# Substitutions in a nanobody directed at a Nocardia DUF3168 protein

The target was a DUF3168 domain-containing protein from Nocardia.

Target sequence: MPRYPNVHEVLIALLSPIASTVKARRPAQPLPYNVVRRIGGNEDGITDRPVVRVDTYAATDERAEQLKEACRQRITESGGTLVGTILIDFAHEVSGGMDALASEPSDHRQSAVYQMSFRAS

Starting nanobody, numbered sequentially along the chain: QVQLQESGGGLEQAGDSLRLSCAASGLTSSNSMLGWFRQAPGKEREFVAYINLEFGGTYYTNSVKGRFTISRDNAKNTVYLQMNSLKPEDTAVYYCARARPNSPDLGPRGFDYWGQGTQVTVSS

In silico complex, binder last:
């Protein structure tokens, strides 16, 4: 069976150089940080094309937006590059799909959705 | 002009600790990442660690995880590399470097400004 890269591990490796990046929000997580989550996408036996959401949290809306933009640039420029031994075929921002759940925590949150592509190893 | 000046190198015994400093000036980008590389005699420069000065992200090569810690003092534009449990294999010239804006490359080509280096020697 084809074995595809774990997109959470790839995103953690790709984004941790910018800010702390985790798979799930934890109590008292120091700001700023990213949360990464696969929300969809299909594989076809050769290529996996995950759809992923990246939430960025910071002390102010401006800082969250700046962090989101830094993450966006790093993700969208990662196509054709290696993260560790894993080749990212492509990565691009999916237009739309921003959520509006800023009301849950007191922290400021920005969200973006991306599609990435990986071949089986 | 970006300028980077390393300091704090020296001769240590295995198991000892040493702290390197990198004083940075001329940083103008909001998403600046500074890193440490090292070069042993006859070897290529290898990535050690880096820190994002704006958002605090850090990353370490596997051989130093748990032993080395990178940190910053934003008031002084200074980055530190705390090196604990030193091994003879850590002997190298250590360089401070600035990552190219928006480059995901952690190899030497992903960095555009370099300091002169500081020698760390660890005897067994």
């Amino acid at each position: 069976m084809p074995r595809y890269p774990n997109v959470h591990e790839v995103l953690i490796a790709l984004l941790s150089p910018i800010a702390s990046t985790v798979k799930a929000r934890r109590p008292a997580q120091p700001l700023p940080y990213n949360v990464v989550r696969r929300i969809g996408g299909n594989e076809d036996g050769i290529t996996d094309r995950p759809v992923v959401r990246v939430d960025t949290y910071a002390a102010t809306d401006e800082r969250a937006e700046q962090l989101k933009e830094a993450c966006r640039q790093r993700i969208t420029e990662s196509g054709g590059t290696l993260v560790g031994t894993i080749l990212i075929d492509f990565a691009h921002e999916v237009s739309g799909g921003m959520d509006a759940l800023a009301s849950e925590p007191s922290d400021h949150r920005q969200s973006a959705v991306y599609q990435m592509s990986f071949r089986a190893s | 002009q970006v300028q980077l000046q390393e300091s704090g190198g020296g001769l240590e015994q295995a198991g000892d600790s040493l702290r390197l400093s990198c004083a940075a000036s001329g940083l103008t980008s909001s998403n600046s990442m500074l890193g440490w590389f090292r070069q042993a005699p006859g070897k290529e420069r290898e990535f050690v660690a880096y820190i994002n000065l704006e958002f605090g992200g850090t990353y370490y090569t596997n051989s130093v995880k748990g032993r080395f810690t990178i940190s910053r003092d934003n008031a002084k534009n200074t980055v530190y590399l705390q090196m604990n449990s030193l091994k003879p294999e850590d002997t190298a010239v250590y360089y401070c470097a600035r990552a190219r804006p928006n480059s995901p490359d952690l190899g030497p080509r992903g960095f555009d400004y370099w300091g002169q280096g500081t020698q760390v020697t660890v005897s067994s």

All structures and binding effects described here were computed rather than measured, and they may be mistaken.

## The binder loops around target P17

The first design changed P to Y at position 104, in the binder's CDR3, and ranked higher than the starting sequence. The proline had only grazed target L14, R74, E77 and T81, whereas the tyrosine packed against target P17, I18 and R74. Its broad ring probably suited the nonpolar surfaces of proline and isoleucine and the long arm of arginine. Elsewhere, binder T58 lost its backbone hydrogen bond with target S16, binder Y59 its packing on target P17, and binder N102 its hydrogen bond to target Q73. The design became the parent sequence.

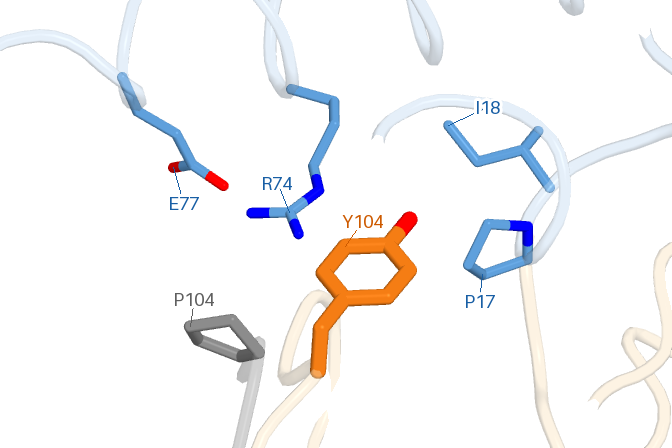
P to Y at position 104 near target P17, I18, R74 and E77, with the old binder laid onto the new pose, the old side chain in gray, the new one in orange and target residues in blue. Here and below, any dashes link polar atoms that lie close in one sampled model; the text goes by what most predictions agree on, which may be fewer bonds.

Substituting Y to D at position 50, in CDR2, gave a design that ranked far lower than the parent sequence. The tyrosine had rested against target P17, but the aspartate variant could not be placed on the target with confidence. A charge beside a nonpolar proline ring may have been costly, although no reliable contacts were available to support this reading.

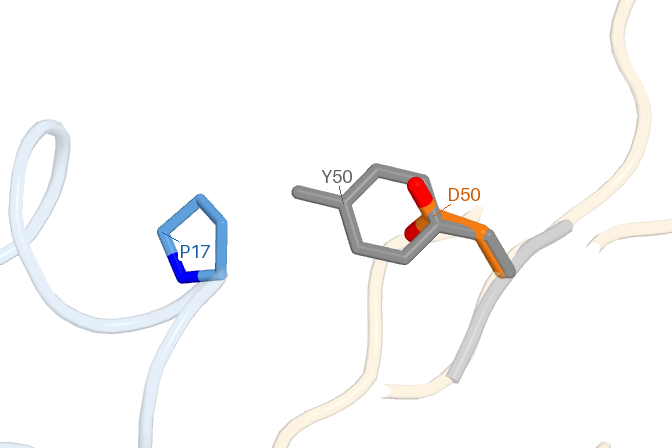
Y to D at position 50 beside target P17, with the variant laid onto the earlier design's pose.

With M to R at position 33, in CDR1, the design ranked higher. Both side chains only brushed target P17, so their direct contacts did not explain the gain. Binder T58 recovered its backbone hydrogen bond with target S16, which suggested an indirect effect on how the binder sat. R33 joined Y104 in the parent sequence.

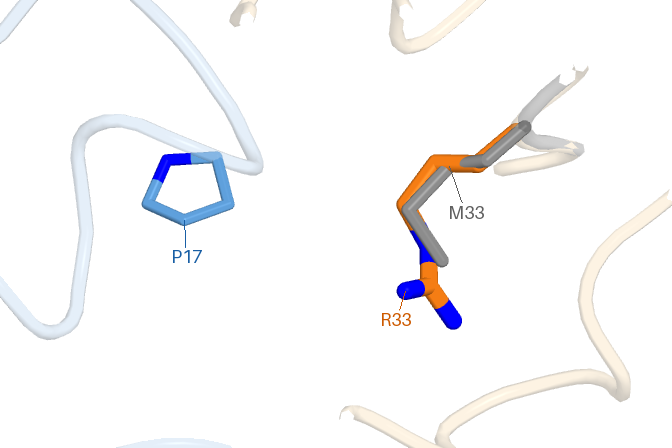
M to R at position 33 near target P17.

The substitution D to N at position 105, in CDR3, ranked lower. It removed a negative charge while keeping nearly the same shape, and neither residue touched the target consistently. Binder E54 stopped packing against target R63, but the contacts gave no clear link between that loss and the substitution.

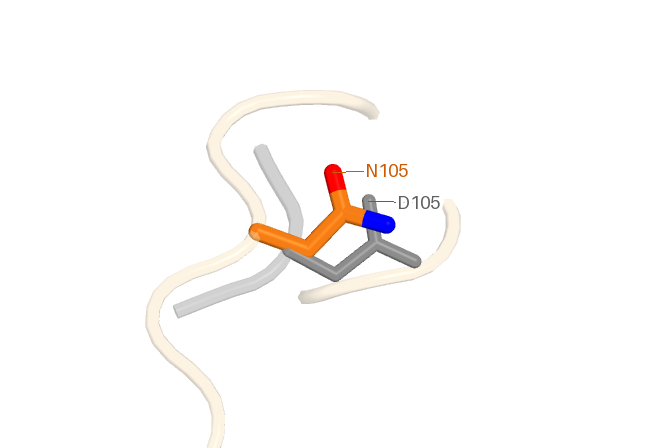
D to N at position 105, with no target residue close enough to be drawn.

## The CDR2 turn and the CDR3 edge

Changing F to L at position 55, in CDR2, ranked far lower. The phenylalanine had nestled among target I18, A19, P32, R63, Q66 and L67, where two helices and nearby loops formed a largely nonpolar patch. With leucine, the model found no dependable binding arrangement. Leucine is also hydrophobic, so the site probably needed the size and flat shape of the ring as well.

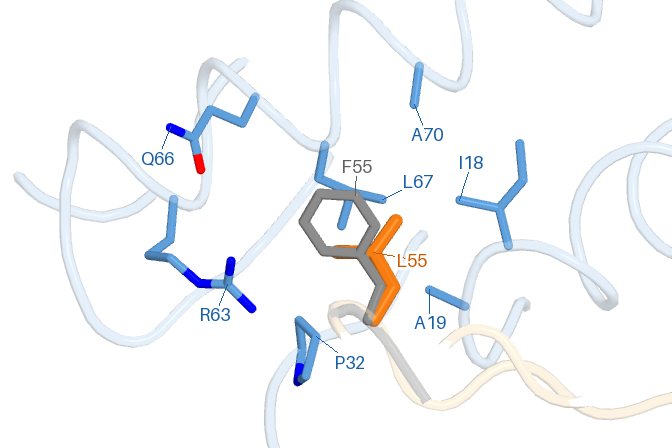
F to L at position 55 among target I18, A19, P32, R63, Q66 and L67, with the variant laid onto the earlier design's pose.

A design carrying Y to E at position 104 ranked lower than the parent sequence. The glutamate exchanged the tyrosine's packing on target P17 and R74 for a salt bridge with R74, and it lay close to the like charge of target E77. Binder N52 also lost its packing on target I18. The salt bridge apparently did not repay the lost nonpolar contact, and repulsion may have added to the cost.

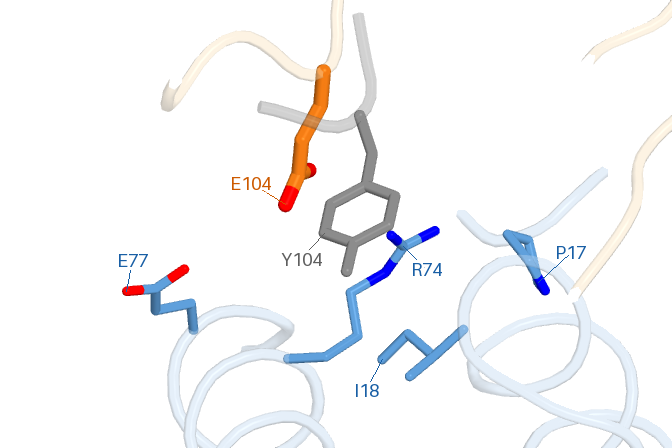
Y to E at position 104 near target P17, I18, R74 and E77.

After G to D at position 57, in CDR2, the design ranked far lower. The glycine had made a backbone-to-backbone hydrogen bond with target I18, while the variant yielded no trustworthy pose. Backbones must approach closely to pair in this way, and there was probably little room for an added side chain, especially a charged one.

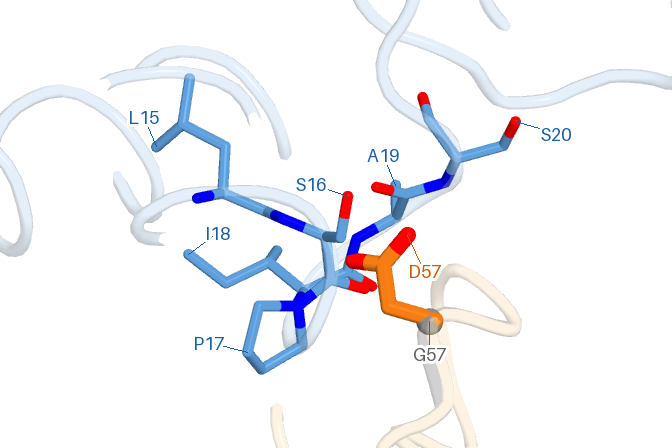
G to D at position 57 beside target residues L15 to S20, with the variant laid onto the earlier design's pose.

The substitution Y to P at position 104 restored the starting residue and ranked far lower. Where the tyrosine had lain against target P17 and R74, the compact proline made no lasting contact. Binder E54 also lost its packing on target R63. The reversal indicated that the tyrosine's reach still mattered with R33 present.

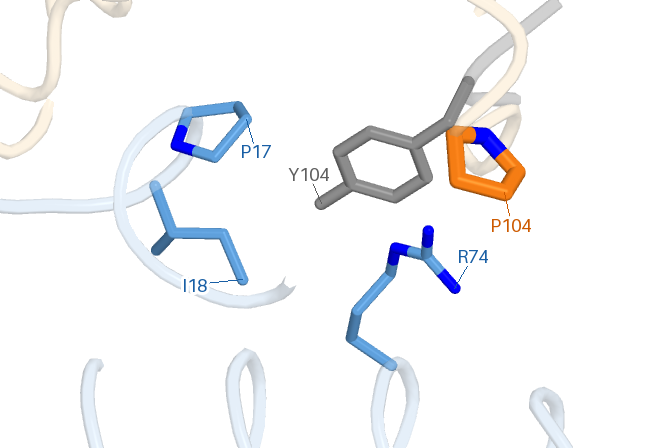
Y to P at position 104 near target P17, I18 and R74.

Next came P to E at position 101, in CDR3, which ranked lower. Neither side chain engaged the target steadily, and binder E54 again lost its packing on target R63. The contacts left the result unexplained. Proline restricts the backbone, so it may have helped to hold the loop that presented binder Y104.

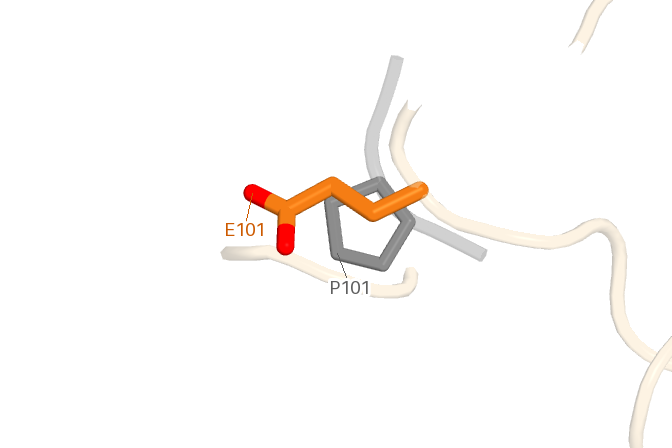
P to E at position 101, with no target residue close enough to be drawn.

The design with N to Y at position 52, in CDR2, ranked far lower. The asparagine had packed on target I18, and the tyrosine reached both I18 and P17. Its neighbours fared poorly, however: the backbone of binder E54 lost its hydrogen bond to target R63, binder F55 lost its packing on R63, and binder Y104 came away from P17. The bulky ring seemed to gain its own contact by displacing others.

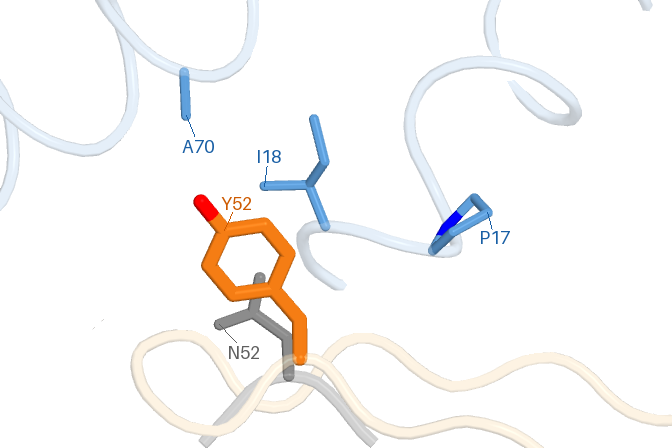
N to Y at position 52 near target P17, I18 and A70.

Substituting F to Y at position 55 ranked far lower. The tyrosine retained the phenylalanine's contacts with target I18, A19, P32 and L67, but not those with R63 and Q66. The two residues differ only by a hydroxyl, which may have been too large or too polar for the site. Together with the leucine result, this suggested a close fit to phenylalanine.

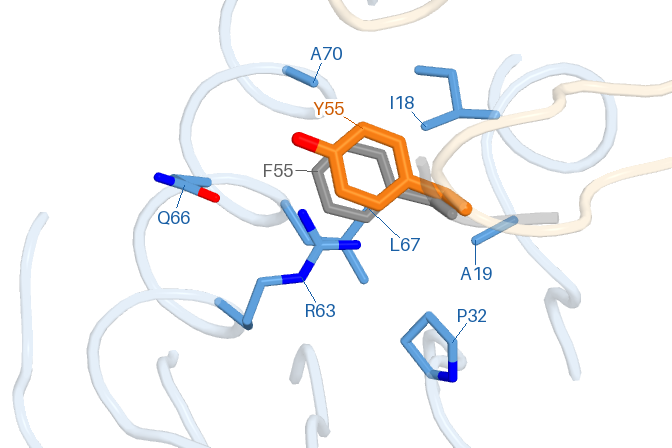
F to Y at position 55 among target I18, A19, P32, R63, Q66 and L67.

## The contacts along target S16 to I18

With V in place of Y, the substitution Y to V at position 59, in CDR2, ranked far higher than the parent sequence. The tyrosine had been making only glancing contact with target P17, whereas the valine packed against it. Binder Y50 and N52 both gained hydrogen bonds to the backbone of P17, although binder E54 lost its packing on target R63. A compact, branched side chain probably let this face of the binder settle more snugly around the proline. V59 was carried forward with R33 and Y104.

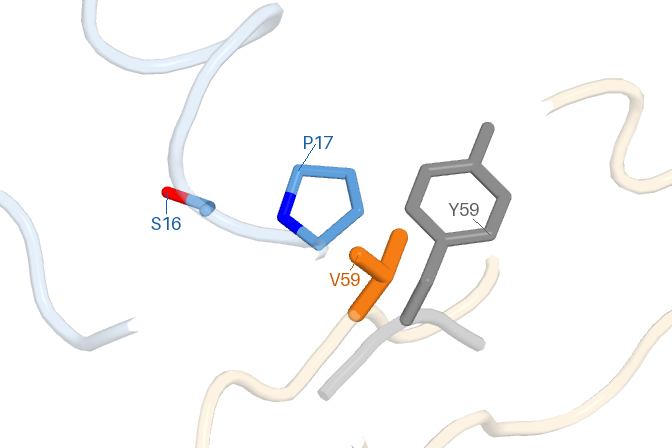
Y to V at position 59 beside target S16 and P17.

On this parent sequence, Y to R at position 50 ranked far lower. The tyrosine had packed on target P17 and hydrogen-bonded to its backbone, but the arginine scarcely reached it. Binder N52 lost its hydrogen bond to that backbone as well. Since aspartate had also fared badly here, charge of either sign appeared unwelcome.

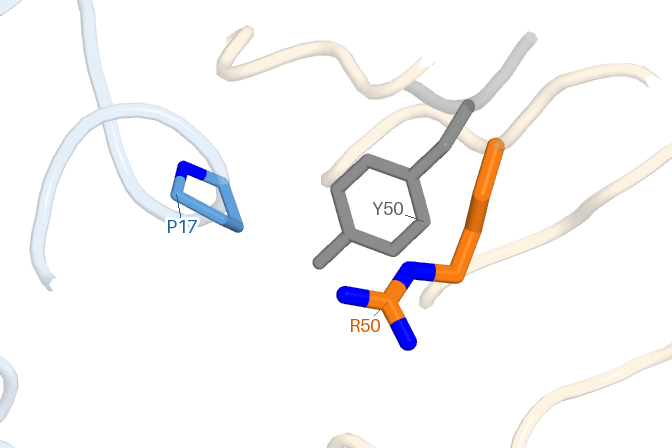
Y to R at position 50 beside target P17.

The substitution Y to D at position 104 ranked lower. Like glutamate, aspartate formed a salt bridge with target R74, here at the expense of the tyrosine's packing on P17, I18 and R74. It showed no close approach to the charge of target E77, so lost packing was the likelier explanation common to both acids.

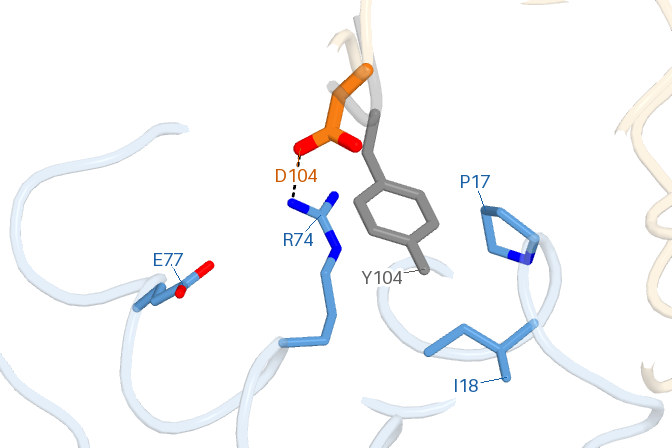
Y to D at position 104 near target P17, I18, R74 and E77.

Changing Y to N at position 50 left the ranking about the same. The asparagine kept neither the tyrosine's packing on target P17 nor its hydrogen bond, and binder N52 also lost its bond to the P17 backbone. The contacts did not explain this tolerance, but it implied that these interactions were dispensable. Aspartate and arginine had therefore probably suffered from their charge more than from the missing ring. The parent sequence kept Y50.

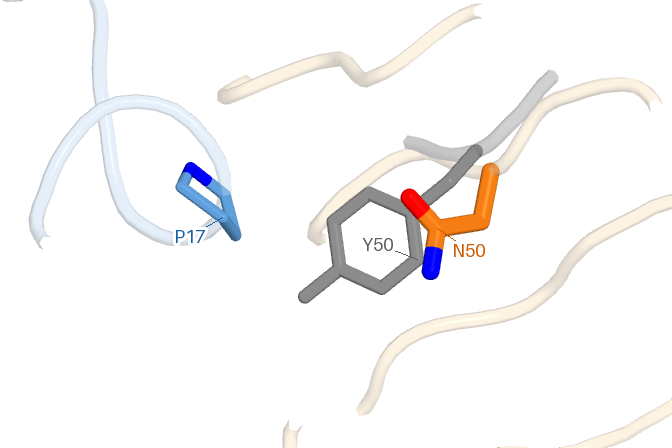
Y to N at position 50 beside target P17.

A design with V to I at position 59 ranked about level with the parent sequence. Both branched, nonpolar side chains packed on target P17, although with isoleucine binder T58 lost its backbone hydrogen bond with target S16. The extra carbon seemed to fit without adding any benefit, and V59 was retained.

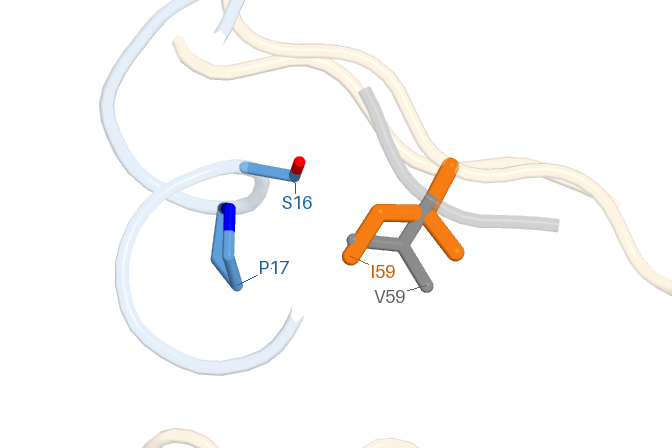
V to I at position 59 beside target S16 and P17.

The substitution G to A at position 57 ranked lower. The alanine packed on target P17, I18 and A19, and binder N52 gained a hydrogen bond to the I18 backbone. However, the glycine's own backbone bond with I18 disappeared, as did the bond from binder T58 to target S16 and the packing of binder V59 on P17. Even a methyl group seemed to disturb the backbone pairing, in keeping with the larger penalty for aspartate.

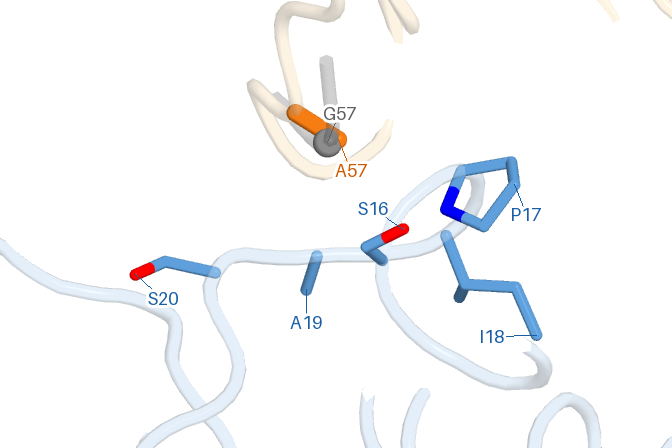
G to A at position 57 beside target residues S16 to S20.

## The interface as a whole

The best design combined M to R at position 33, Y to V at position 59 and P to Y at position 104. It ranked far higher than the starting nanobody, and its interface was predicted with confidence.

Final sequence: QVQLQESGGGLEQAGDSLRLSCAASGLTSSNSRLGWFRQAPGKEREFVAYINLEFGGTVYTNSVKGRFTISRDNAKNTVYLQMNSLKPEDTAVYYCARARPNSYDLGPRGFDYWGQGTQVTVSS

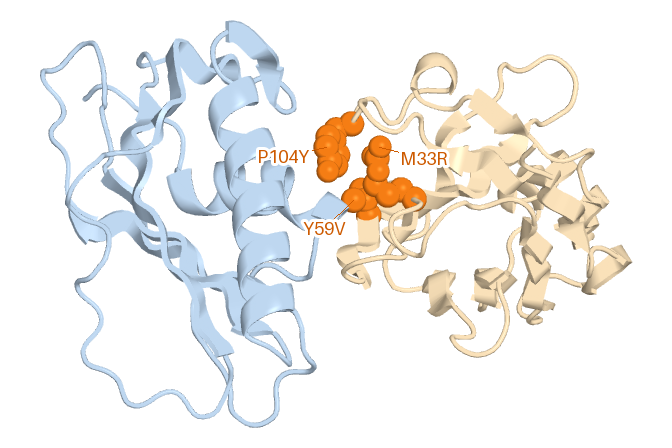
The whole final complex, with the target in pale blue, the binder in pale orange and the side chains that differ from the start as orange spheres.

The predictions favored a binder that enclosed target P17 and I18, mainly with CDR2. Phenylalanine at binder position 55 suited the patch between target I18, P32 and L67, where neither leucine nor tyrosine could replace it. Glycine at 57 allowed close backbone pairing with target I18, next to the pairing of binder T58 with target S16. Binder E54 supplied a salt bridge to target R63, though it was never substituted and its contribution remained untested.

Around target P17, the predictions preferred a branched nonpolar residue, valine or isoleucine, at binder position 59, an uncharged residue at 50, and the small asparagine over tyrosine at 52. At 104 they favored tyrosine spanning target P17, I18 and R74. They also favored R33, P101 and D105 in the binder, for reasons the contacts did not reveal.

The changes predicted to weaken binding, and so best avoided, were a charge at position 50, added bulk at 52 or 57, either tested departure from phenylalanine at 55, and proline or an acid at 104, even when that acid formed a salt bridge with target R74.